The surface this nanobody covers is a patch of helices and connecting loops on the RNA polymerase sigma factor 70 region 4 type 2 domain-containing protein from Lentzea. All structures and binding outcomes here come from computation, and none has been measured.

Target sequence: MDDDHGRISTRRIADAFAELLPEHREVIMRAYCGASVTELAGALSVSEDIVKSRLHHGLRPFRSALQKNGVTVP

Starting nanobody: QVQLQESGGGLVQAGGSLRLSCAASGGTVSDYAMGWFRQAPGKEREFVAASRELLGITYYADSVRGRFTISRDNAKNTVYLEMNSLKPEDTAVYYCAALRRGRFSWSDPSSYAFWGQGTQVTVSS

Modelled complex:
């Protein structure tokens, strides 16, 4: 299927997740797939503030990993 | 169940601008990755834009990058698609959609659980 009209590569996204530290990977991957901060806090048995902190600290590495794997980020 | 309703479509001259709105009820747009898709007659539904506000990530199809902007107003529970420098090839029915839990292929229509009814955009030359 020759479809390159800005489509997001599933493989490249998965490779970017694999580059993250485990604690960042879990929160970022689940948030990427639609989990809310409240849902993450419940699932991980931590406060929402801890979830937000993990997301905040993981976003820069995640954006870097996306770019490294050929995914355009704003 | 999240219900989505698009509005703001219409007829516009090439080079013109429109802003589409997608009002949500039964759920909160900030809890979802939200996307815009479009479908021209006789063609497959194609990806236009998507965002996940919590992550600060926005994706655009190459054909619209630099011309279209996805945004949202959480107080109004509404997602927008601002369309500038419109071209005849942008003519389509535009749909907004919310991502299914556990999916990360944001450009694939099958990854989306909830869809609006669509709003027609027609760009005349």
């Amino acid at each position: 299927m020759d479809d390159d009209h800005g489509r997001i590569s599933t493989r490249r996204i998965a490779d970017a997740f694999a580059e993250l530290l485990p604690e960042h990977r879990e929160v970022i991957m689940r948030a990427y797939c639609g989990a809310s901060v409240t849902e993450l806090a419940g699932a991980l048995s931590v406060s929402e503030d801890i979830v937000k902190s993990r997301l905040h600290h993981g976003l820069r590495p995640f954006r870097s990993a996306l770019q490294k794997n050929g995914v355009t980020v704003p | 169940q999240v219900q989505l309703q698009e509005s703001g479509g219409g007829l516009v001259q090439a080079g013109g601008s429109l802003r589409l709105s997608c009002a949500a009820s039964g759920g909160t747009v900030s809890d979802y990755a939200m996307g815009w898709f479009r479908q021209a007659p006789g063609k497959e539904r194609e990806f236009v834009a998507a965002s996940r506000e919590l992550l600060g990530i926005t994706y655009y199809a190459d054909s619209v990058r630099g011309r279209f902007t996805i945004s949202r107003d959480n107080a109004k529970n509404t997602v927008y698609l601002e369309m500038n420098s419109l071209k005849p090839e942008d003519t389509a029915v535009y749909y907004c959609a919310a991502l299914r839990r556990g999916r990360f292929s944001w450009s694939d229509p099958s990854s989306y659980a909830f869809w609006g009814q669509g709003t027609q955009v027609t760009v005349s030359s």

Numbering runs sequentially along each chain, without an antibody scheme, and residues belong to the nanobody unless marked as the target's. Initially, CDR2 lies over target A31, Y32 and the helix carrying L59, while CDR3 reaches target I8, C33 and E39. Each candidate is made from the current lead and compared with it, beginning with the starting nanobody.

The first candidate combines R52G, F104W and W106M. In CDR2, R52 hydrogen-bonds to the backbone of target A31 and A35. In CDR3, F104 rests against target T10, I13, Y32 and C33, and W106 against target I8 and Y32. Predicted binding is weaker, with no reliable placement of the nanobody. Removing polar contacts while resizing both aromatics may be too much at once.

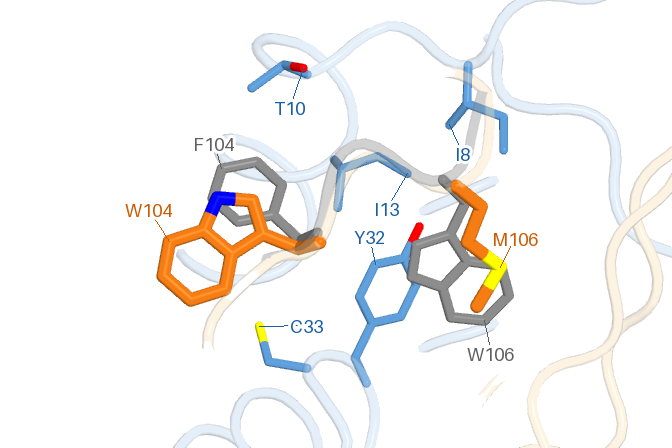
F104W and W106M overlaid on the earlier pose near target I8, I13 and Y32, with old side chains gray, new ones orange and target residues blue. Each close-up shows one of several predicted models, with close polar atoms joined by dashes; the text counts only contacts that most of the models share.

Next come L55T, T58N and R103K. L55 sits against target A31, Y32 and L59, T58 meets target P74, and R103 grazes target Y32 and C33. The modelled interface deteriorates and its geometry becomes uncertain. Threonine, being shorter and more polar, plausibly covers leucine's hydrophobic patch poorly.

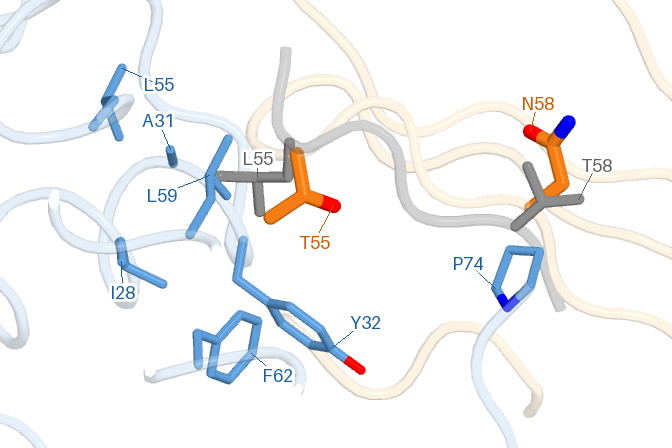
L55T and T58N overlaid on the earlier pose, with target Y32, L59 and P74.

L55F, R103F and F104L alter the CDR2 leucine and the CDR3 pair beside target Y32 and C33. Predicted binding is about the same, so the lead stays. The pose shifts: F55 additionally reaches target I28 and F62, while F103 takes over the target T10 and I13 contacts and L104 keeps to target Y32. The new ring at 103 seems to compensate for the one removed next door.

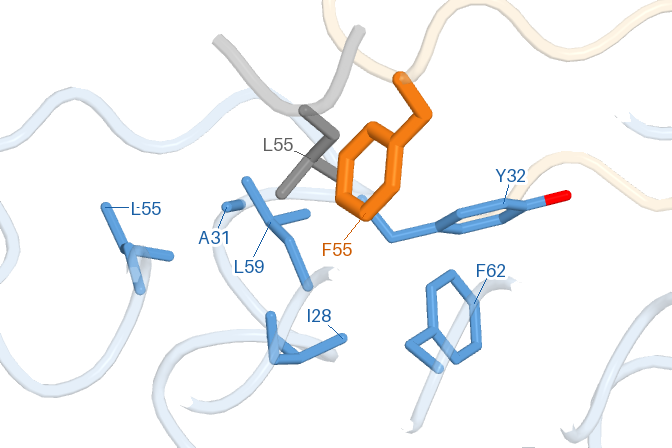
L55F among target I28, A31, Y32, L59 and F62.

G102D, F104H and W106R all fall in CDR3. G102 makes a backbone-to-backbone hydrogen bond with target C33, and the two aromatics both touch target Y32. This set is predicted to destabilize the complex, and no dependable pose emerges. Polar and charged groups probably pay a desolvation cost on this greasy surface.

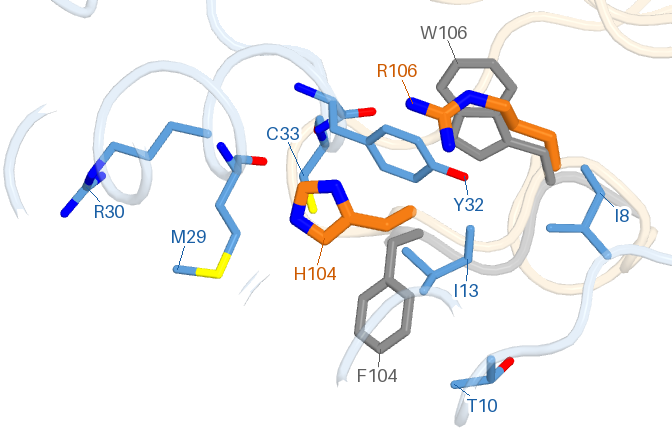
F104H and W106R overlaid on the earlier pose, with target I8, I13, Y32 and C33.

Another candidate carries L55I, S105H and S107D. Besides the leucine on target Y32 and L59, it changes S105, which brushes target T10, and S107, which touches target R7 and hydrogen-bonds to the target I8 backbone. It is predicted to bind worse. Its contacts are unresolved, though isoleucine's branch near the backbone may fit the leucine site badly.

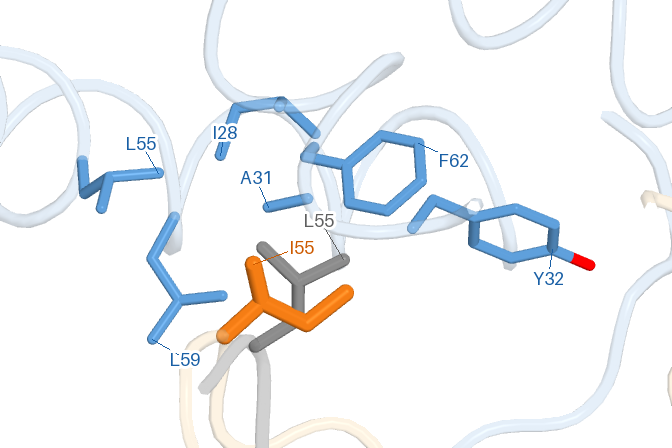
L55I beside target A31, Y32 and L59.

L55I appears again with R101K and W106L. R101 forms a salt bridge with target E39 and hydrogen-bonds to the target G34 backbone, while W106 hydrogen-bonds to the target Y32 backbone. Predicted binding weakens, without a trustworthy pose. Lysine preserves the charge, but leucine has neither tryptophan's broad face nor its donor NH, which may be the larger loss.

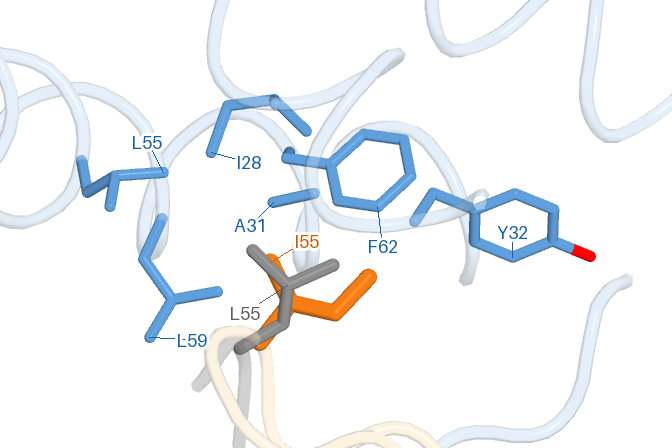
L55I with target I28, Y32 and F62 around it.

T58H, G102S and R103Y change the contact with target P74 and two residues next to target C33. The modelled interface deteriorates, leaving the nanobody's position unclear. Glycine may permit a close backbone approach that even serine hinders, although its effect is not isolated.

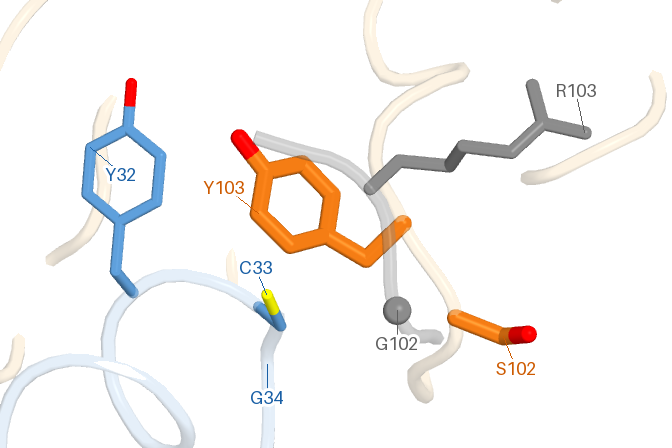
R103Y and G102S next to target Y32, C33 and G34.

With R101I, S105I and P109F, the substitutions hit the salt bridge to target E39, a light contact with target T10, and a CDR3 proline with no steady partner. Predicted binding is essentially unchanged, and the lead is kept. I101 only skims the target, F109 finds no partner, and S107 loses its contacts, but I105 settles against target I8 and T10. Added hydrophobic packing may offset the lost polar bonds.

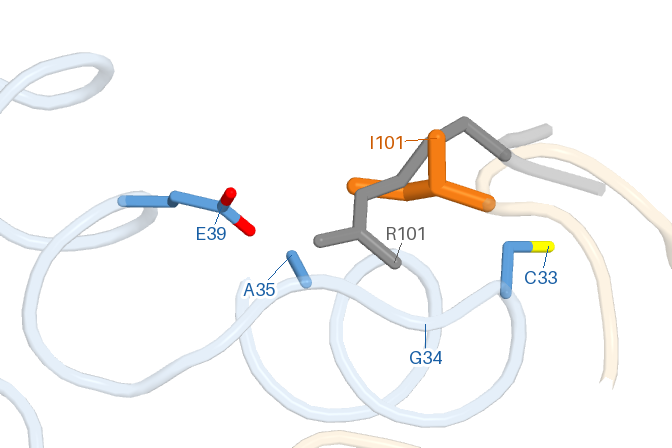
R101I near target C33, G34, A35 and E39.

L55F is now paired with T58S and S107A, changing residues that meet target L59, P74 and R7, respectively. The candidate is predicted to bind worse and has no convincing pose. Since F55 was accommodated earlier, either the trimming at 58 and 107 or the absence of its earlier companions could be responsible.

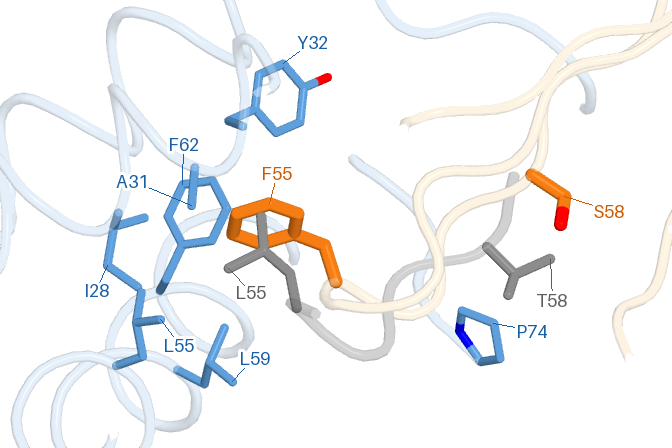
L55F and T58S, with target Y32, L59, F62 and P74.

Y59F, S105G and S107R follow. Y59, in CDR2, lies against target I8, Y32 and V71 and hydrogen-bonds to target Y32; the serines sit by target T10 and R7. Predicted binding is weaker, and the arrangement is uncertain. Phenylalanine lacks the hydroxyl, and arginine would bring positive charge toward target R7, so either could contribute.

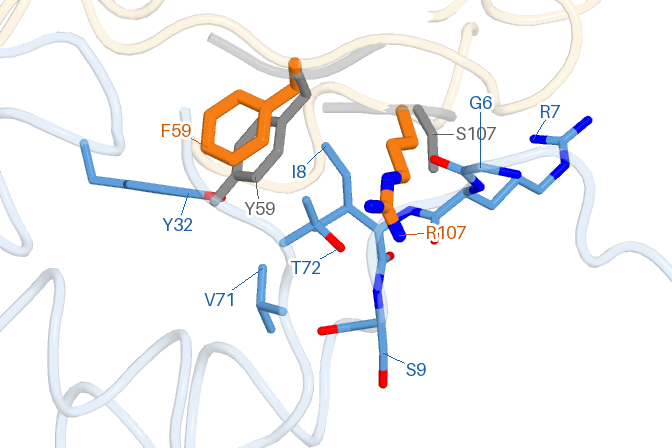
Y59F and S107R overlaid on the earlier pose, with target R7, I8 and Y32.

L55M, G102R and F104V replace the leucine on target L59, the glycine bonded to target C33 and the ring reaching target I13. Together they are predicted to destabilize the complex. No clear pose is available to explain this, but arginine could crowd the glycine site and valine may be too short.

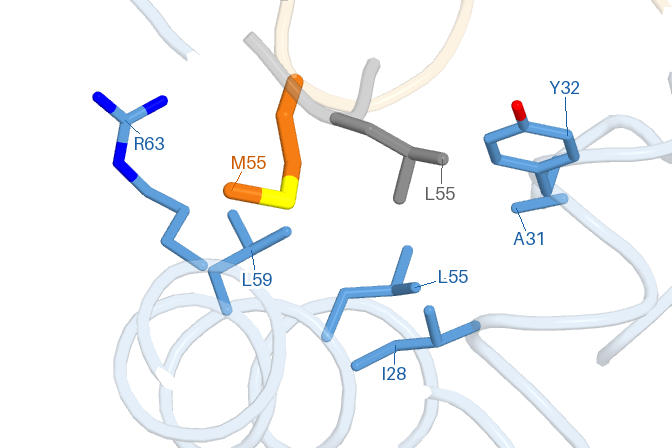
L55M overlaid on the earlier pose, with target A31, Y32, L59 and R63.

The next set is L54Y, L55I and P109N. L54 in CDR2 touches target V37 and the target's own L55, its neighbor covers target A31 and Y32, and P109 has no regular contact. The modelled interface deteriorates, with no settled binding mode. Reshaping both leucines may spoil their fit against the helices.

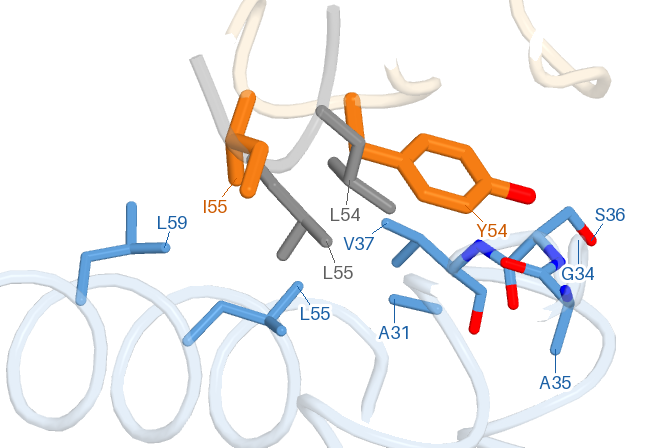
L55I and L54Y overlaid on the earlier pose, with target A31, V37, L55 and L59.

T58W, Y59K and W106Q change the threonine on target P74 and two aromatics that share target I8 and Y32. This candidate is predicted to bind worse and cannot be placed reliably. Flexible polar side chains are probably poor replacements for rings covering that hydrophobic pair.

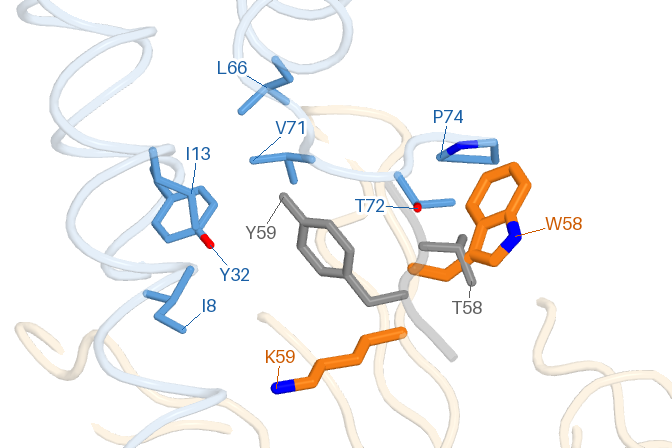
Y59K and T58W near target I8, Y32, V71 and P74.

Then come G56E, R100G and F104I. G56 in CDR2 hydrogen-bonds through its backbone to target R63, R100 in CDR3 brushes target C33, and F104 spans target T10, I13, Y32 and C33. Predicted binding is stronger, and all three substitutions carry into the new lead.

E56 keeps the backbone bond and adds packing on target L59. I104 retains phenylalanine's partners, so a ring appears unnecessary there. G100 still only grazes target C33, and L99 loses its packing on that residue. The added contact and reduced positive charge may help, but no substitution can be credited alone.

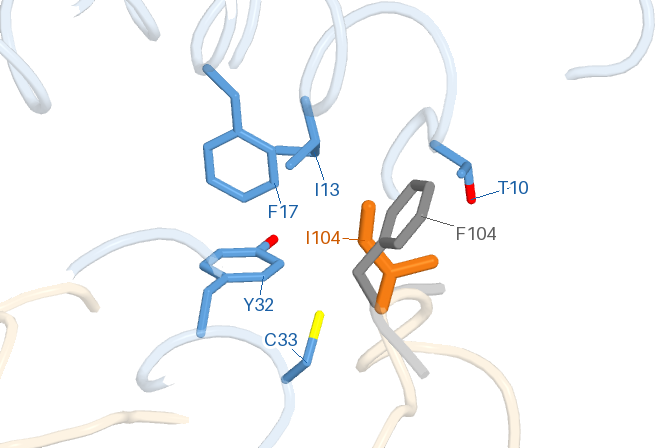
F104I among target T10, I13, F17, Y32 and C33.

That lead receives A33V, R52N and S107E. A33 in CDR1 has no steady target contact, R52 bonds to the backbone of target A31 and A35, and S107 touches target R7 and bonds to the target I8 backbone. The modelled interface improves greatly, making this the current lead.

N52 keeps the bond to target A31, while V33 and E107 touch the target only lightly. L54 gains target A31 and S36, Y59 gains target R7 but loses target V71 and its bond to target Y32, and I104 leaves target T10. A shorter residue at 52 that still hydrogen-bonds may let CDR2 seat better, though these contacts do not fully explain so large a gain.

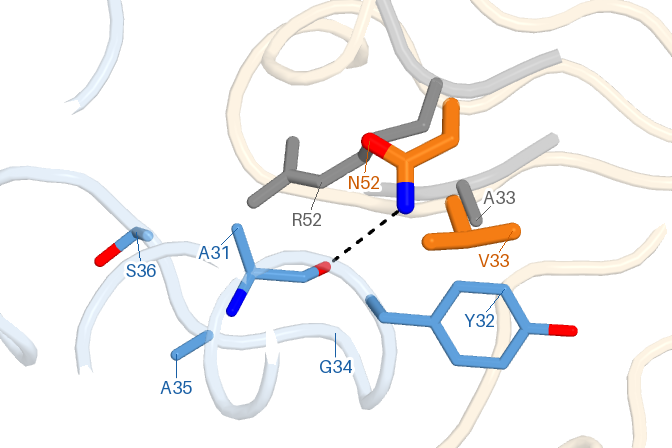
R52N and A33V beside target A31, Y32, G34, A35 and S36.

D31E, L55Y and L99H are tried on this background. D31 in CDR1 rests on target S36, L55 now contacts target I28 as well as A31, Y32 and L59, and L99 in CDR3 skims target Y32 through G34. Predicted binding is far weaker, with no credible pose. Tyrosine could be burying an unpaired hydroxyl in the leucine's hydrophobic site.

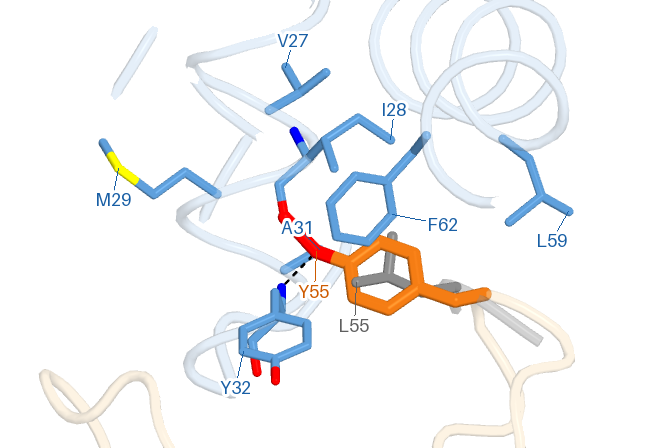
L55Y surrounded by target I28, A31, Y32, L59 and F62.

N52D, Y59F and G102A each alter a residue that hydrogen-bonds to the target backbone, at target A31, I8 and C33, respectively. They are predicted to destabilize the complex severely, and the pose is unresolved. Aspartate and phenylalanine lack the side-chain donors they replace, and alanine may crowd the glycine site.

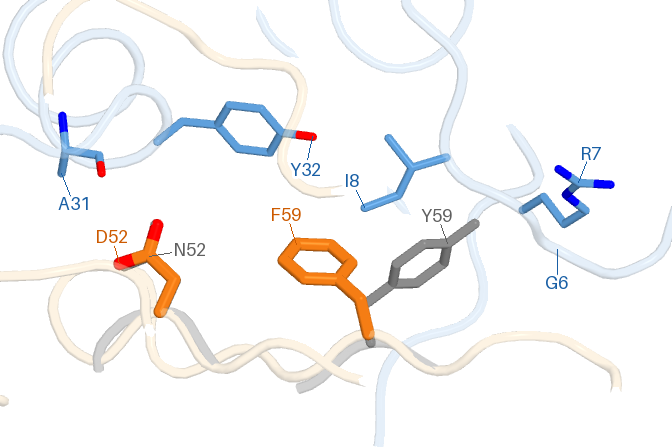
Y59F and N52D overlaid on the earlier pose, with target R7, I8, A31 and Y32.

V33I, L55M and Y59L change a light contact near target G34, the leucine between target I28 and L59, and the tyrosine on target R7 and I8. The result is predicted to bind much worse. I33 meets target G34 and M55 extends to target F62, yet L59 keeps only packing on target I8. Packing also disappears between L54 and target S36, E56 and target L59, and R101 and target E39. Losing tyrosine's bond and these surrounding contacts probably outweighs the additions.

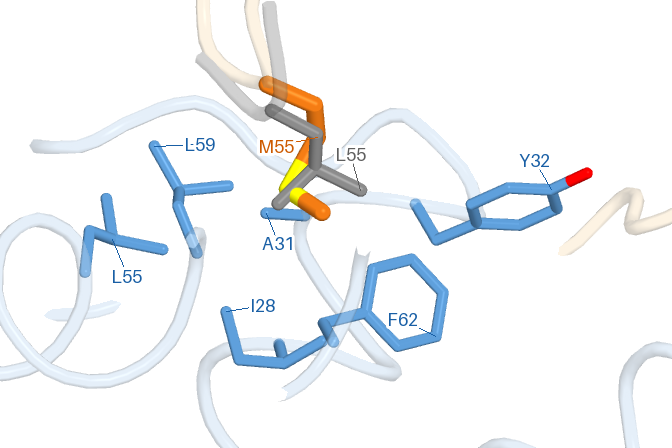
L55M among target I28, A31, Y32, L59 and F62.

The best design overall therefore carries A33V, R52N, G56E, R100G, F104I and S107E. It is predicted to bind far better than the start, with moderate confidence in its modelled interface.

Final nanobody: QVQLQESGGGLVQAGGSLRLSCAASGGTVSDYVMGWFRQAPGKEREFVAASNELLEITYYADSVRGRFTISRDNAKNTVYLEMNSLKPEDTAVYYCAALGRGRISWEDPSSYAFWGQGTQVTVSS

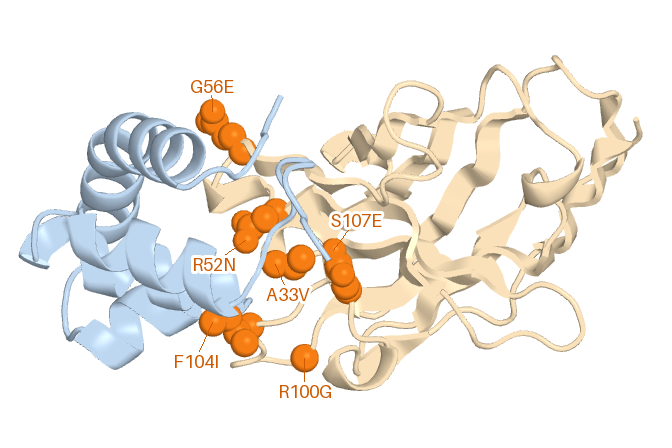
The final complex, with the target pale blue, the nanobody pale orange and side chains that differ from the start as orange spheres.

The predictions favor hydrophobic coverage around target Y32, edged with hydrogen bonds to exposed backbone. In CDR2, that means leucines at 54 and 55 against the helices, I57 on target F62, a compact donor such as N52 for target A31, and Y59 for target I8. In CDR3, it means G102 close to target C33, a sizeable hydrophobe such as isoleucine at 104, and W106 across target I8 and Y32.

Charge appears best suited to the rim: glutamates at 56 and 107 accompany the predicted gains, and R101 pairs with target E39, although that bridge seems replaceable. The predictions argue against polar replacements at 55 or 104, any side chain at 102, and giving up Y59 or W106. Because every candidate changes several residues together, these preferences are inferences from combinations.